The target is a Rieske (2Fe-2S) protein from an Actinomycetota bacterium.

Target sequence: MPTHRVPGFTAPAPGDLTTVDVAGRKLAVTVEDGQAYAFDDACTHMRCSLSGGEVEDGAVICPCHFAAFDLATGAVRSGPAEEPLRCYRAQLADGTLVLEVPE

Starting minibinder sequence: GPKRLEDILDELLEEFETNEAVEPNPEALKKAMAEHGVTYRMLNAVFNAIYRGERVEDPEILRRFLEFYRSSPVFREAYAGDPRLREFVERQ

Backbone model:
């Protein structure tokens, strides 16, 4: 799995998300308790941008129809989405976001 | 009397419905939700029921959602193109 580096990464505020473009993919990124989480930005329900939503109780919540996905695994916690999010390993290292993303 | 503006707009939106994803203004939506004491968990419960054609099981969630829907033009505008939401509200 190729490693991609995003230097000068500014973490979003707690509960918020931001986006990065890596390997031709638009990913949503959030930081909770110093841990970065990255996943496809498009919600599996109707492809709304998850980065416009919110993180609450270990879940990302889509802003369009409020589907909820487990932050760590991408598993659907509550519909209307039925398919899990694809998640990518993410780490913060001295202001750099480090991602493992297929090409 | 003449049709209300809301009825005319509903008919036009129904005729020109789009199935594309709706992306509300997140900051305006969050502000409206906070003003009415509405949470993402409550909206998830309602939208999950809407898309499955089911009733909202918790009557307090339903009551608060309907109050929010009626009181928030921000919320209504964000979902004006979603006939499932309109049909759900009309059945209540």
């Amino acid at each position: 799995m190729p490693t991609h580096r995003v230097p000068g990464f500014t973490a979003p505020a707690p509960g918020d998300l931001t986006t990065v473009d890596v390997a031709g993919r638009k990913l949503a990124v959030t930081v909770e308790d110093g841990q970065a989480y990255a996943f496809d930005d498009a919600c599996t329900h109707m492809r709304c941008s998850l980065s416009g939503g919110e993180v609450e109780d270990g879940a990302v919540i889509c802003p369009c129809h409020f589907a909820a996905f487990d932050l760590a695994t991408g598993a659907v916690r509550s519909g209307p989405a039925e398919e899990p999010l694809r998640c990518y390993r993410a780490q913060l290292a001295d202001g750099t976001l480090v991602l493992e993303v297929p090409e | 009397g003449p049709k209300r503006l809301e009825d005319i707009l509903d008919e036009l939106l129904e005729e020109f419905e789009t199935n594309e994803a709706v992306e509300p203004n997140p900051e305006a939506l969050k502000k409206a939700m906070a003003e009415h004491g509405v949470t993402y968990r409550m909206l998830n419960a309602v939208f999950n029921a809407i898309y499955r054609g089911e009733r909202v099981e918790d009557p307090e969630i339903l009551r608060r959602f309907l109050e929010f829907y009626r009181s928030s033009p921000v919320f209504r505008e964000a979902y004006a193109g979603d006939p499932r939401l309109r049909e759900f509200v009309e059945r209540q």

Every structure and effect described here is a computer prediction, with nothing measured in a laboratory.

The first candidate puts lysine in place of the binder's Leu43, methionine in place of Phe47 and histidine in place of Tyr79, and the predicted effect is negative. All three original residues rest against target Phe66, and Tyr79 also hydrogen-bonds to the target backbone at Pro63 and Cys64. The variant cannot be placed reliably, perhaps because Phe66 loses its hydrophobic cover. The starting design remains the incumbent, the best so far and the basis for each new candidate.

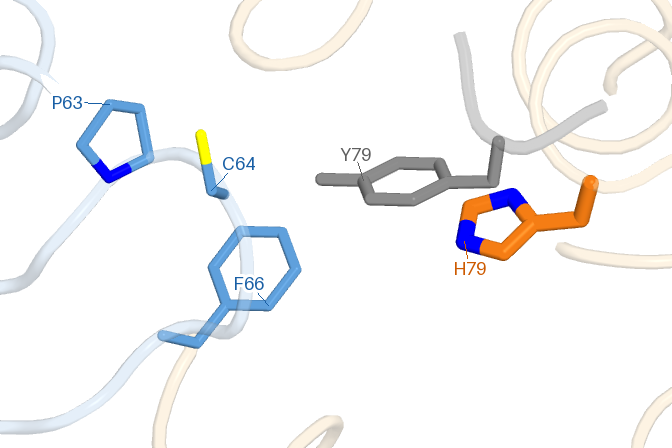
Histidine in place of Tyr79, overlaid on the earlier pose by target Pro63, Cys64 and Phe66, with the old side chain gray, the new orange and the target blue. Here and below, any dashes link polar atoms that lie close in one sampled model; the discussion ignores those that don't recur across predictions.

With aspartate in place of Glu14 and lysine in place of Arg41, the predicted effect is neutral. Position 14 has no steady target contact either way. Lys41 gains a salt bridge to target Asp57, but this brings no evident advantage, and neither replacement is kept.

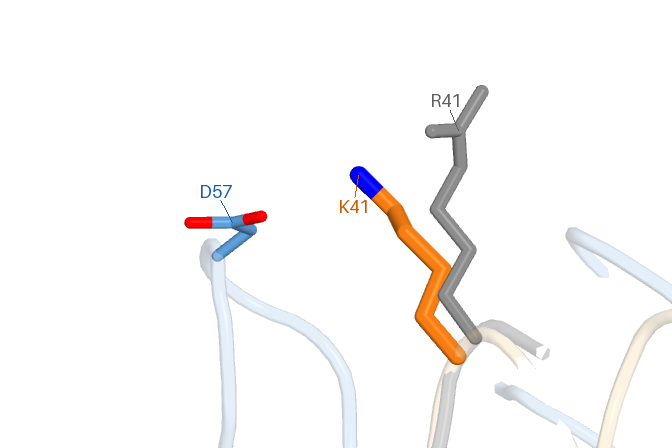
Lysine in place of Arg41, with target Asp57.

Alanine in place of Glu23 and leucine in place of Asn48 have a negative predicted effect. In the incumbent, loop residue Glu23 lies against target Cys48 and Cys64, while Asn48 on helix 3 meets target Gly79. The new pose is too uncertain to show which replacement matters.

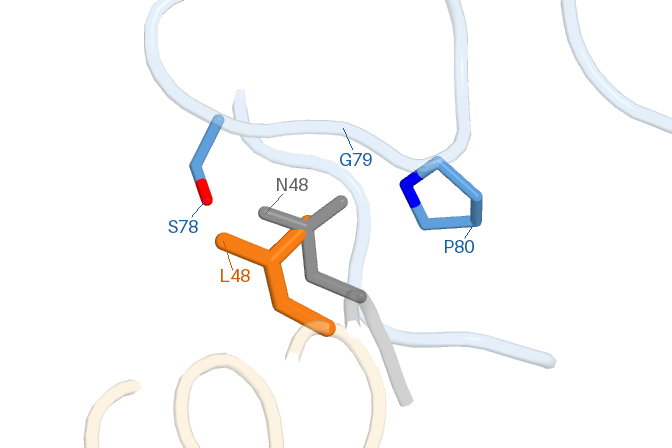
Leucine in place of Asn48, with target Ser78, Gly79 and Pro80.

For alanine in place of Thr18 and arginine in place of Glu23, the predicted effect is positive. Position 18 makes no steady contact, and Arg23 only grazes target Arg47 and Cys48. The gains appear elsewhere: binder Tyr40 hydrogen-bonds to target Glu54, and binder Arg52 meets target Pro80 and forms a salt bridge with target Glu82. The benefit may therefore be indirect. Both replacements enter the new incumbent.

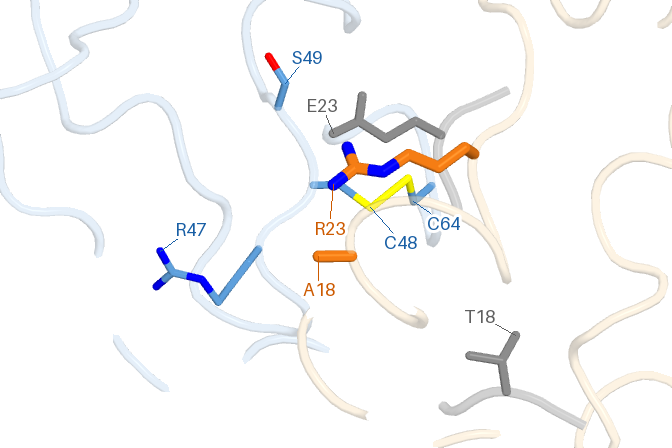
Arginine in place of Glu23 and alanine in place of Thr18, with target Arg47, Cys48 and Cys64.

Methionine in place of Arg23 comes with tyrosine in place of Asn44, and the predicted effect is strongly negative. Asn44, on helix 3, hydrogen-bonds to target Ser78 and the backbone of target Phe66 and Gly79. No dependable complex emerges, and an aromatic ring may simply be too large so near the target's main chain.

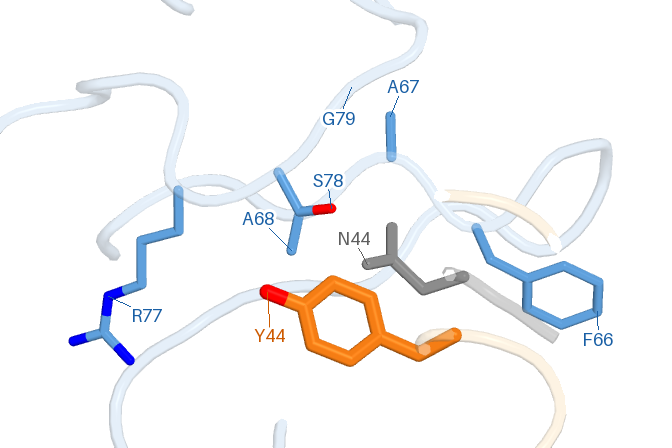
Tyrosine in place of Asn44, with target Phe66, Ser78 and Gly79.

Lysine in place of Leu5 and glutamine in place of Tyr79 give a negative predicted effect. The docking becomes uncertain. Glutamine can hydrogen-bond, but lacks the ring and reach that let Tyr79 lie against target Cys64 and Phe66 while bonding to the backbone. Leu5 has no steady target contact, though a charge there could disturb the binder's fold.

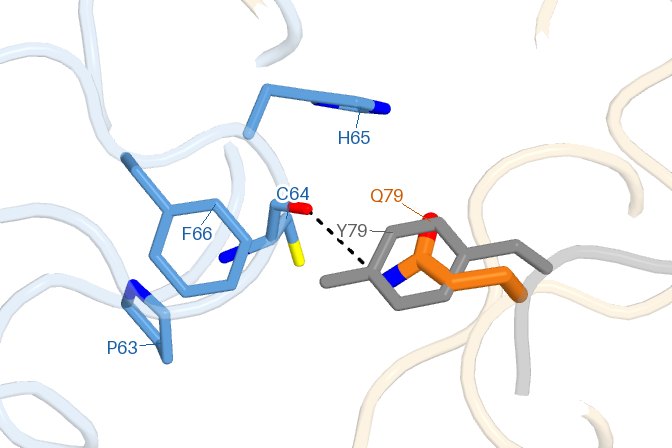
Glutamine in place of Tyr79, with target Pro63 through Phe66.

The next candidate has leucine in place of Pro24 and aspartate in place of Leu43, with a strongly negative predicted effect. In the incumbent, Pro24 touches target Cys64 and Leu43 touches target Phe66. The variant finds no convincing position. Burying a carboxylate against a phenyl ring is a plausible cost, as is losing proline's stiffness in the loop.

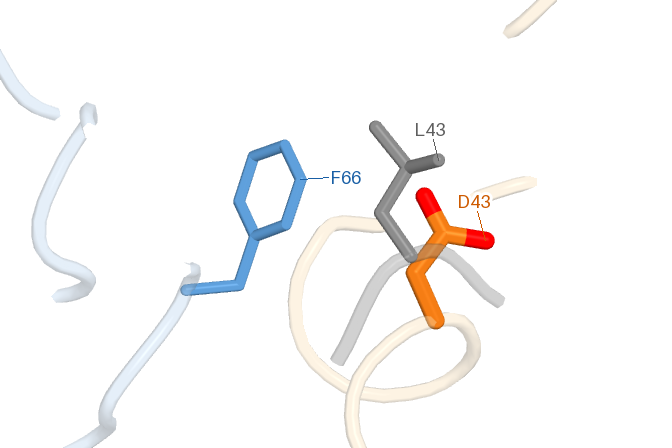
Aspartate in place of Leu43, with target Phe66.

With isoleucine in place of Leu43, leucine in place of Phe47 and isoleucine in place of Tyr51, the predicted effect is strongly negative. This face of helix 3 normally covers target His45, His65, Phe66 and Pro80. All the replacements are hydrophobic, yet no reliable pose results, suggesting that shape and aromatic surface also matter.

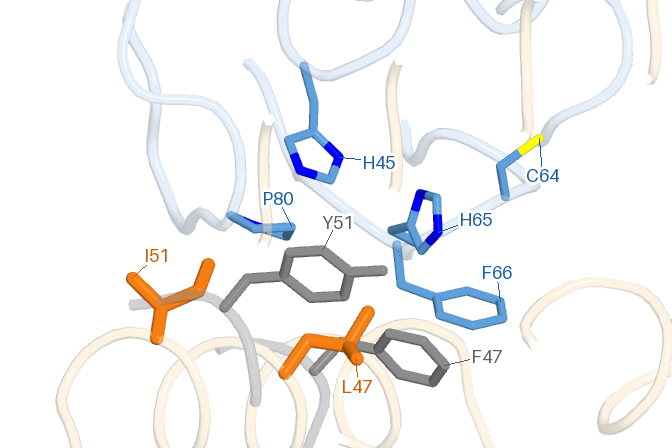
Isoleucine in place of Tyr51 and leucine in place of Phe47, overlaid on the earlier pose by target His45, His65, Phe66 and Pro80.

Aspartate in place of Glu14, leucine in place of Val22 and alanine in place of Asn44 have a strongly positive predicted effect. Position 14 still makes no steady contact. Where Val22 touches target Cys64, Leu22 reaches target Met46 and hydrogen-bonds through its backbone to target His65. Ala44 gives up asparagine's hydrogen bonds, sits against target Phe66 and bonds through its own backbone to target Ser78.

Other contacts adjust. Binder Arg23 bonds to the backbone of target Met46, binder Met33 reaches target Phe66, and binder Pro26 moves from target Gly52 to Pro63. Binder Tyr40 loses its bond to target Glu54, and binder Arg52 leaves target Pro80. A small residue at 44 may let helix 3 settle closer while leucine extends the hydrophobic contact, but their contributions cannot be separated. All three replacements pass into the incumbent.

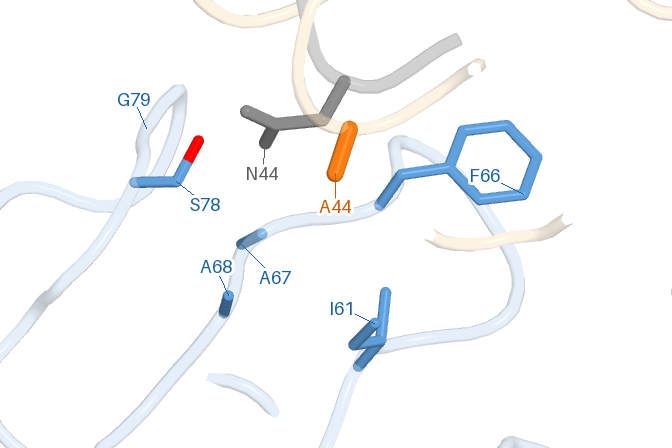
Alanine in place of Asn44, with target Phe66, Ser78 and Gly79.

For valine in place of Leu22, methionine in place of Pro24 and proline in place of Leu29, the predicted effect is negative. Val22 meets target Pro63 and Cys64 instead of Met46 and His65, and positions 24 and 29 lose steady contact. New polar contacts elsewhere apparently fail to compensate. Proline may also distort helix 2, whose Met33 leaves target Phe66.

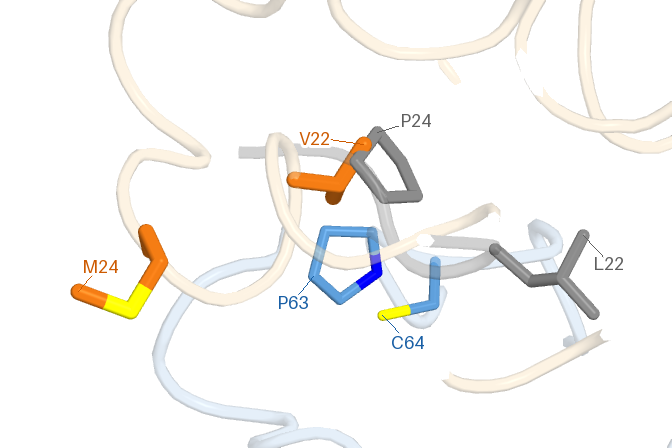
Valine in place of Leu22 and methionine in place of Pro24 by target Pro63 and Cys64, with the old binder overlaid on the new pose.

Proline in place of Leu29, methionine in place of Leu43 and tyrosine in place of Ala44 give a strongly negative predicted effect. Met43 and Tyr44 both still touch target Phe66, but the backbone bond from position 44 to target Ser78 disappears, as does the bond from binder Arg23 to target Met46. Bulk at 44 is again a suspect, alongside proline within helix 2.

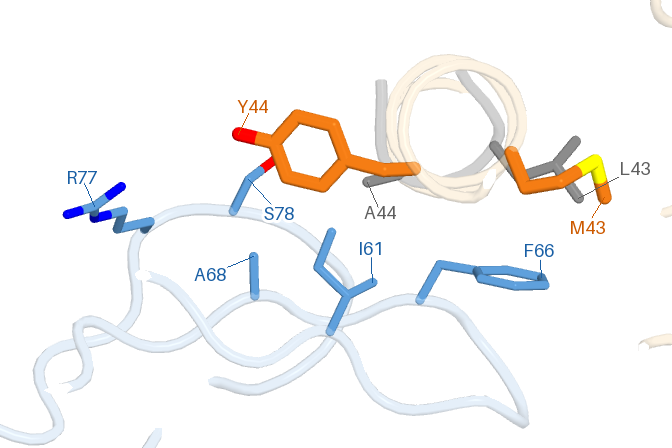
Tyrosine in place of Ala44 and methionine in place of Leu43, with target Phe66 and Ser78.

With leucine in place of Glu15 and aspartate in place of Asn48, the predicted effect is strongly negative. Position 15 has no steady contact, and Asp48 retains asparagine's contacts with target Ser78 and Gly79, although binder Ala44 loses its bond to Ser78. The contacts hardly explain so large a drop. A negative charge may be unwelcome against the target backbone.

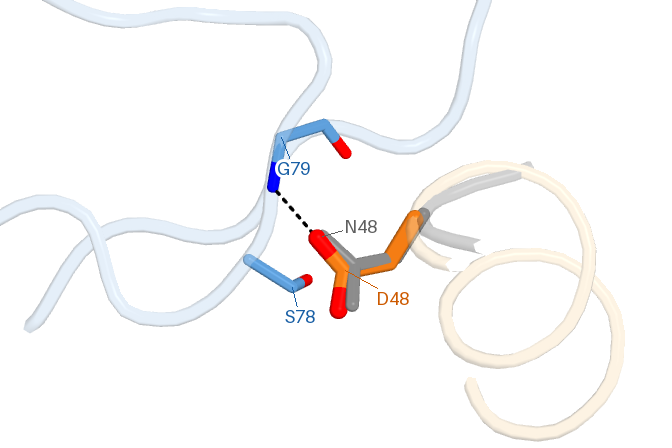
Aspartate in place of Asn48, with target Ser78 and Gly79.

Alanine in place of Tyr40 and methionine in place of Leu43 produce essentially no predicted change. Ala40 keeps contact with target Glu54 and Ile61 but gives up Gly53, Pro63 and Phe66, while Met43 takes over leucine's contact with Phe66. Despite its broad footprint, the tyrosine ring seems dispensable in this pairing. The incumbent stays.

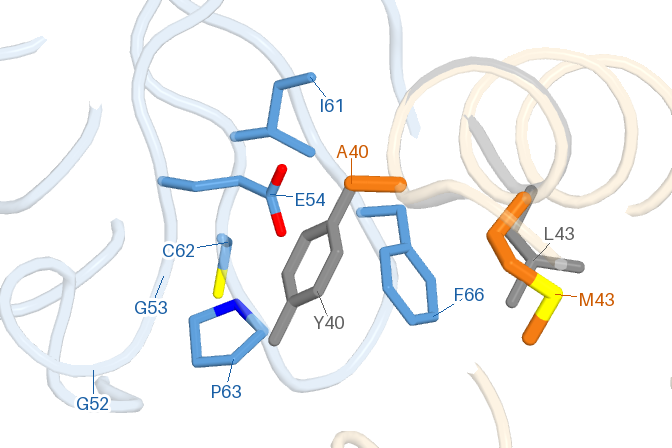
Alanine in place of Tyr40 and methionine in place of Leu43, with target Glu54, Ile61, Pro63 and Phe66.

A candidate with tyrosine in place of Leu22, alanine in place of Pro26 and histidine in place of Arg41 has a negative predicted effect. The binder shifts, with Tyr22 leaving target Met46 for Cys64 and His65, and Ala26 leaving target Pro63. Arg41 in the incumbent forms salt bridges with target Glu56 and Asp57, which the shorter, mostly uncharged histidine does not maintain.

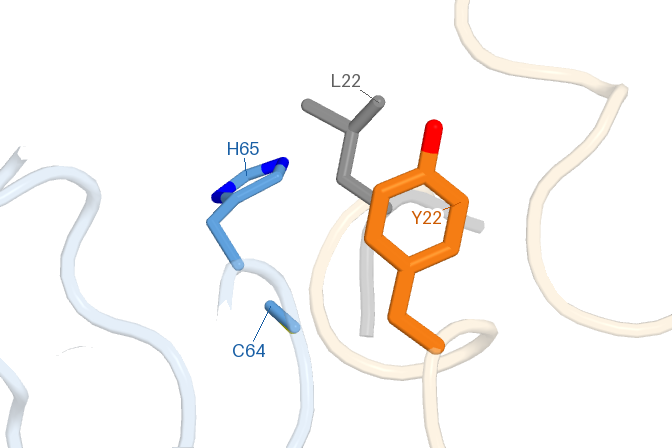
Tyrosine in place of Leu22 by target Cys64 and His65, with the old binder overlaid on the new pose.

Leucine in place of Glu15 is paired with lysine in place of Arg41, and the predicted effect is negative. Lys41 keeps the salt bridge to target Asp57 but loses target Glu56. This may explain why lysine is tolerated in the starting design, where Arg41 has no steady contact to lose. However, Leu15, though not touching the target steadily, also appears in an earlier losing candidate and may share the blame.

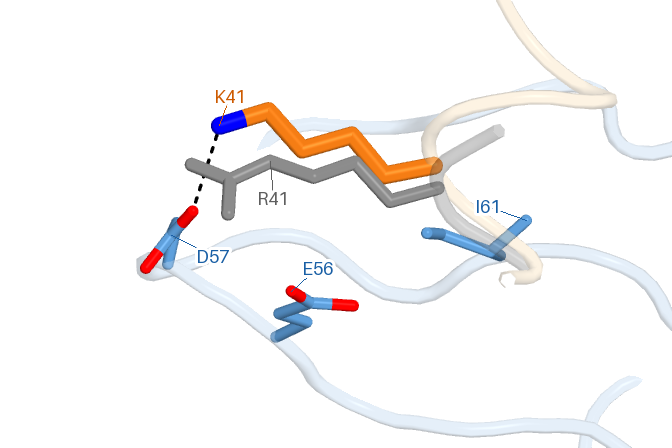
Lysine in place of Arg41, with target Glu56, Asp57 and Ile61.

For glutamine in place of both Leu22 and Arg23, plus leucine in place of Phe47, the predicted effect is strongly negative. These replacements remove the side chains lying on target Met46 and the ring covering target His65 and Phe66. The binder can no longer be positioned with confidence, possibly because both patches suffer at once.

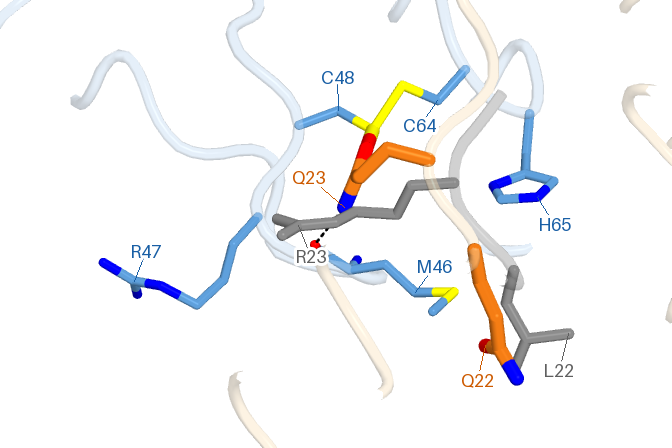
Glutamine in place of both Leu22 and Arg23, with target Met46, Cys48 and His65.

Glutamine in place of Leu22 and phenylalanine in place of Pro24 have a negative predicted effect. Phe24 touches target His65 as well as Cys64, but Gln22 makes no lasting contact and binder Arg23 loses its bond to target Met46. A polar amide seems a poor substitute for leucine beside that methionine, though the altered loop could also contribute.

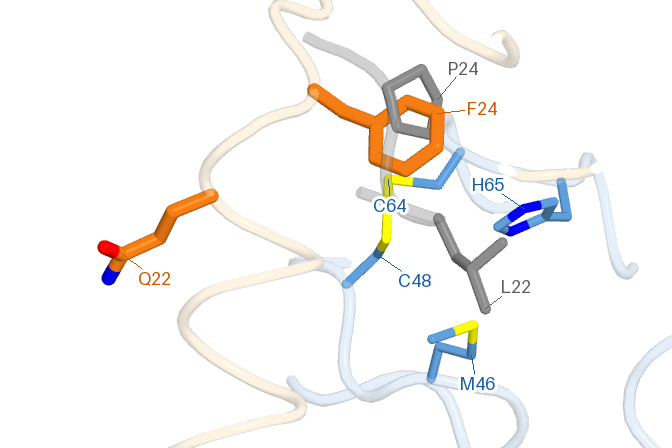
Phenylalanine in place of Pro24 and glutamine in place of Leu22, with target Met46, Cys64 and His65.

With methionine in place of Ala44 and leucine in place of Tyr51, the predicted effect is strongly negative. No trustworthy arrangement emerges. Methionine may crowd the spot where alanine fits against target Phe66 and Ser78, and leucine lacks the ring that Tyr51 lays on target His45 and Pro80.

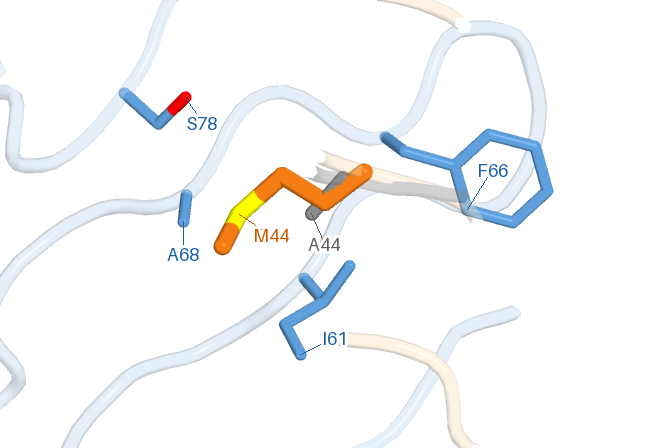
Methionine in place of Ala44, with target Ile61, Phe66, Ala68 and Ser78.

Glycine in place of Leu22, glutamate in place of Arg23 and proline in place of Tyr40 give a negative predicted effect. Gly22 only brushes target Cys48 and Cys64, and Glu23 bonds to the target backbone at Ser49, so both positions abandon target Met46. Pro40 touches only target Phe66. Since alanine is tolerated at 40, any harm there more likely reflects proline straining helix 3 than the missing ring.

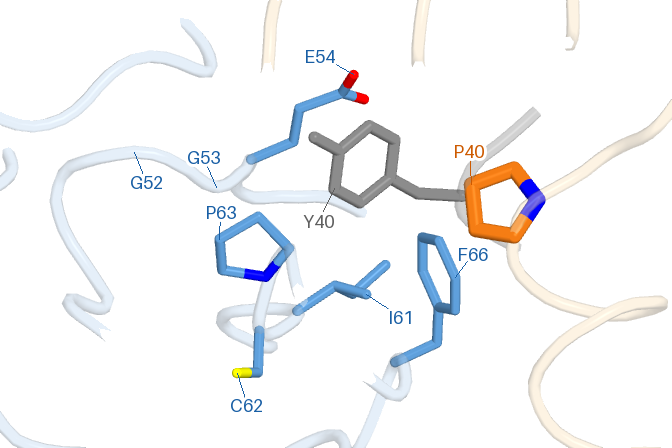
Proline in place of Tyr40, with target Glu54, Ile61, Pro63 and Phe66.

The best design overall is thus the incumbent carrying aspartate in place of Glu14, alanine in place of Thr18, leucine in place of Val22, arginine in place of Glu23 and alanine in place of Asn44. Relative to the start, the predicted effect is strongly positive, and the interface is modelled with confidence.

Final sequence: GPKRLEDILDELLDEFEANEALRPNPEALKKAMAEHGVTYRMLAAVFNAIYRGERVEDPEILRRFLEFYRSSPVFREAYAGDPRLREFVERQ

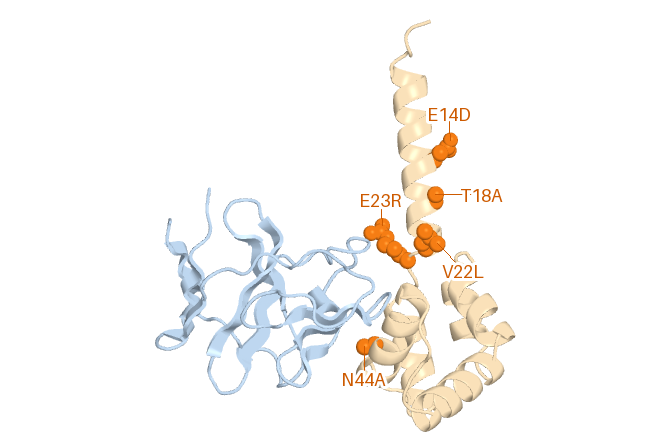
The final complex, with the target pale blue, the binder pale orange and side chains that differ from the start as orange spheres.

Against this target, the predictions favor hydrophobic cover for target Phe66, supplied by binder Met33, Phe47 and leucine or methionine at 43. They favor keeping the rings of binder Tyr51, on target His45 and Pro80, and binder Tyr79, by target Cys64 and His65. Beside target Ser78 and Gly79, the preferred binder pair is a small alanine at 44 and an uncharged asparagine at 48. Binder Leu22 and Arg23 engage target Met46, with binder Pro24 resting on target Cys64, while the long cationic side chain of binder Arg41 spans target Glu56 and Asp57. Binder position 40 appears not to need a large residue.

The predictions disfavor bulk at binder position 44, charge at 43, an acid at 48, polar or very small residues at 22, new prolines within helices, and loss of the aromatic residues at 47, 51 and 79. Because every candidate combines replacements, each of these preferences remains an inference.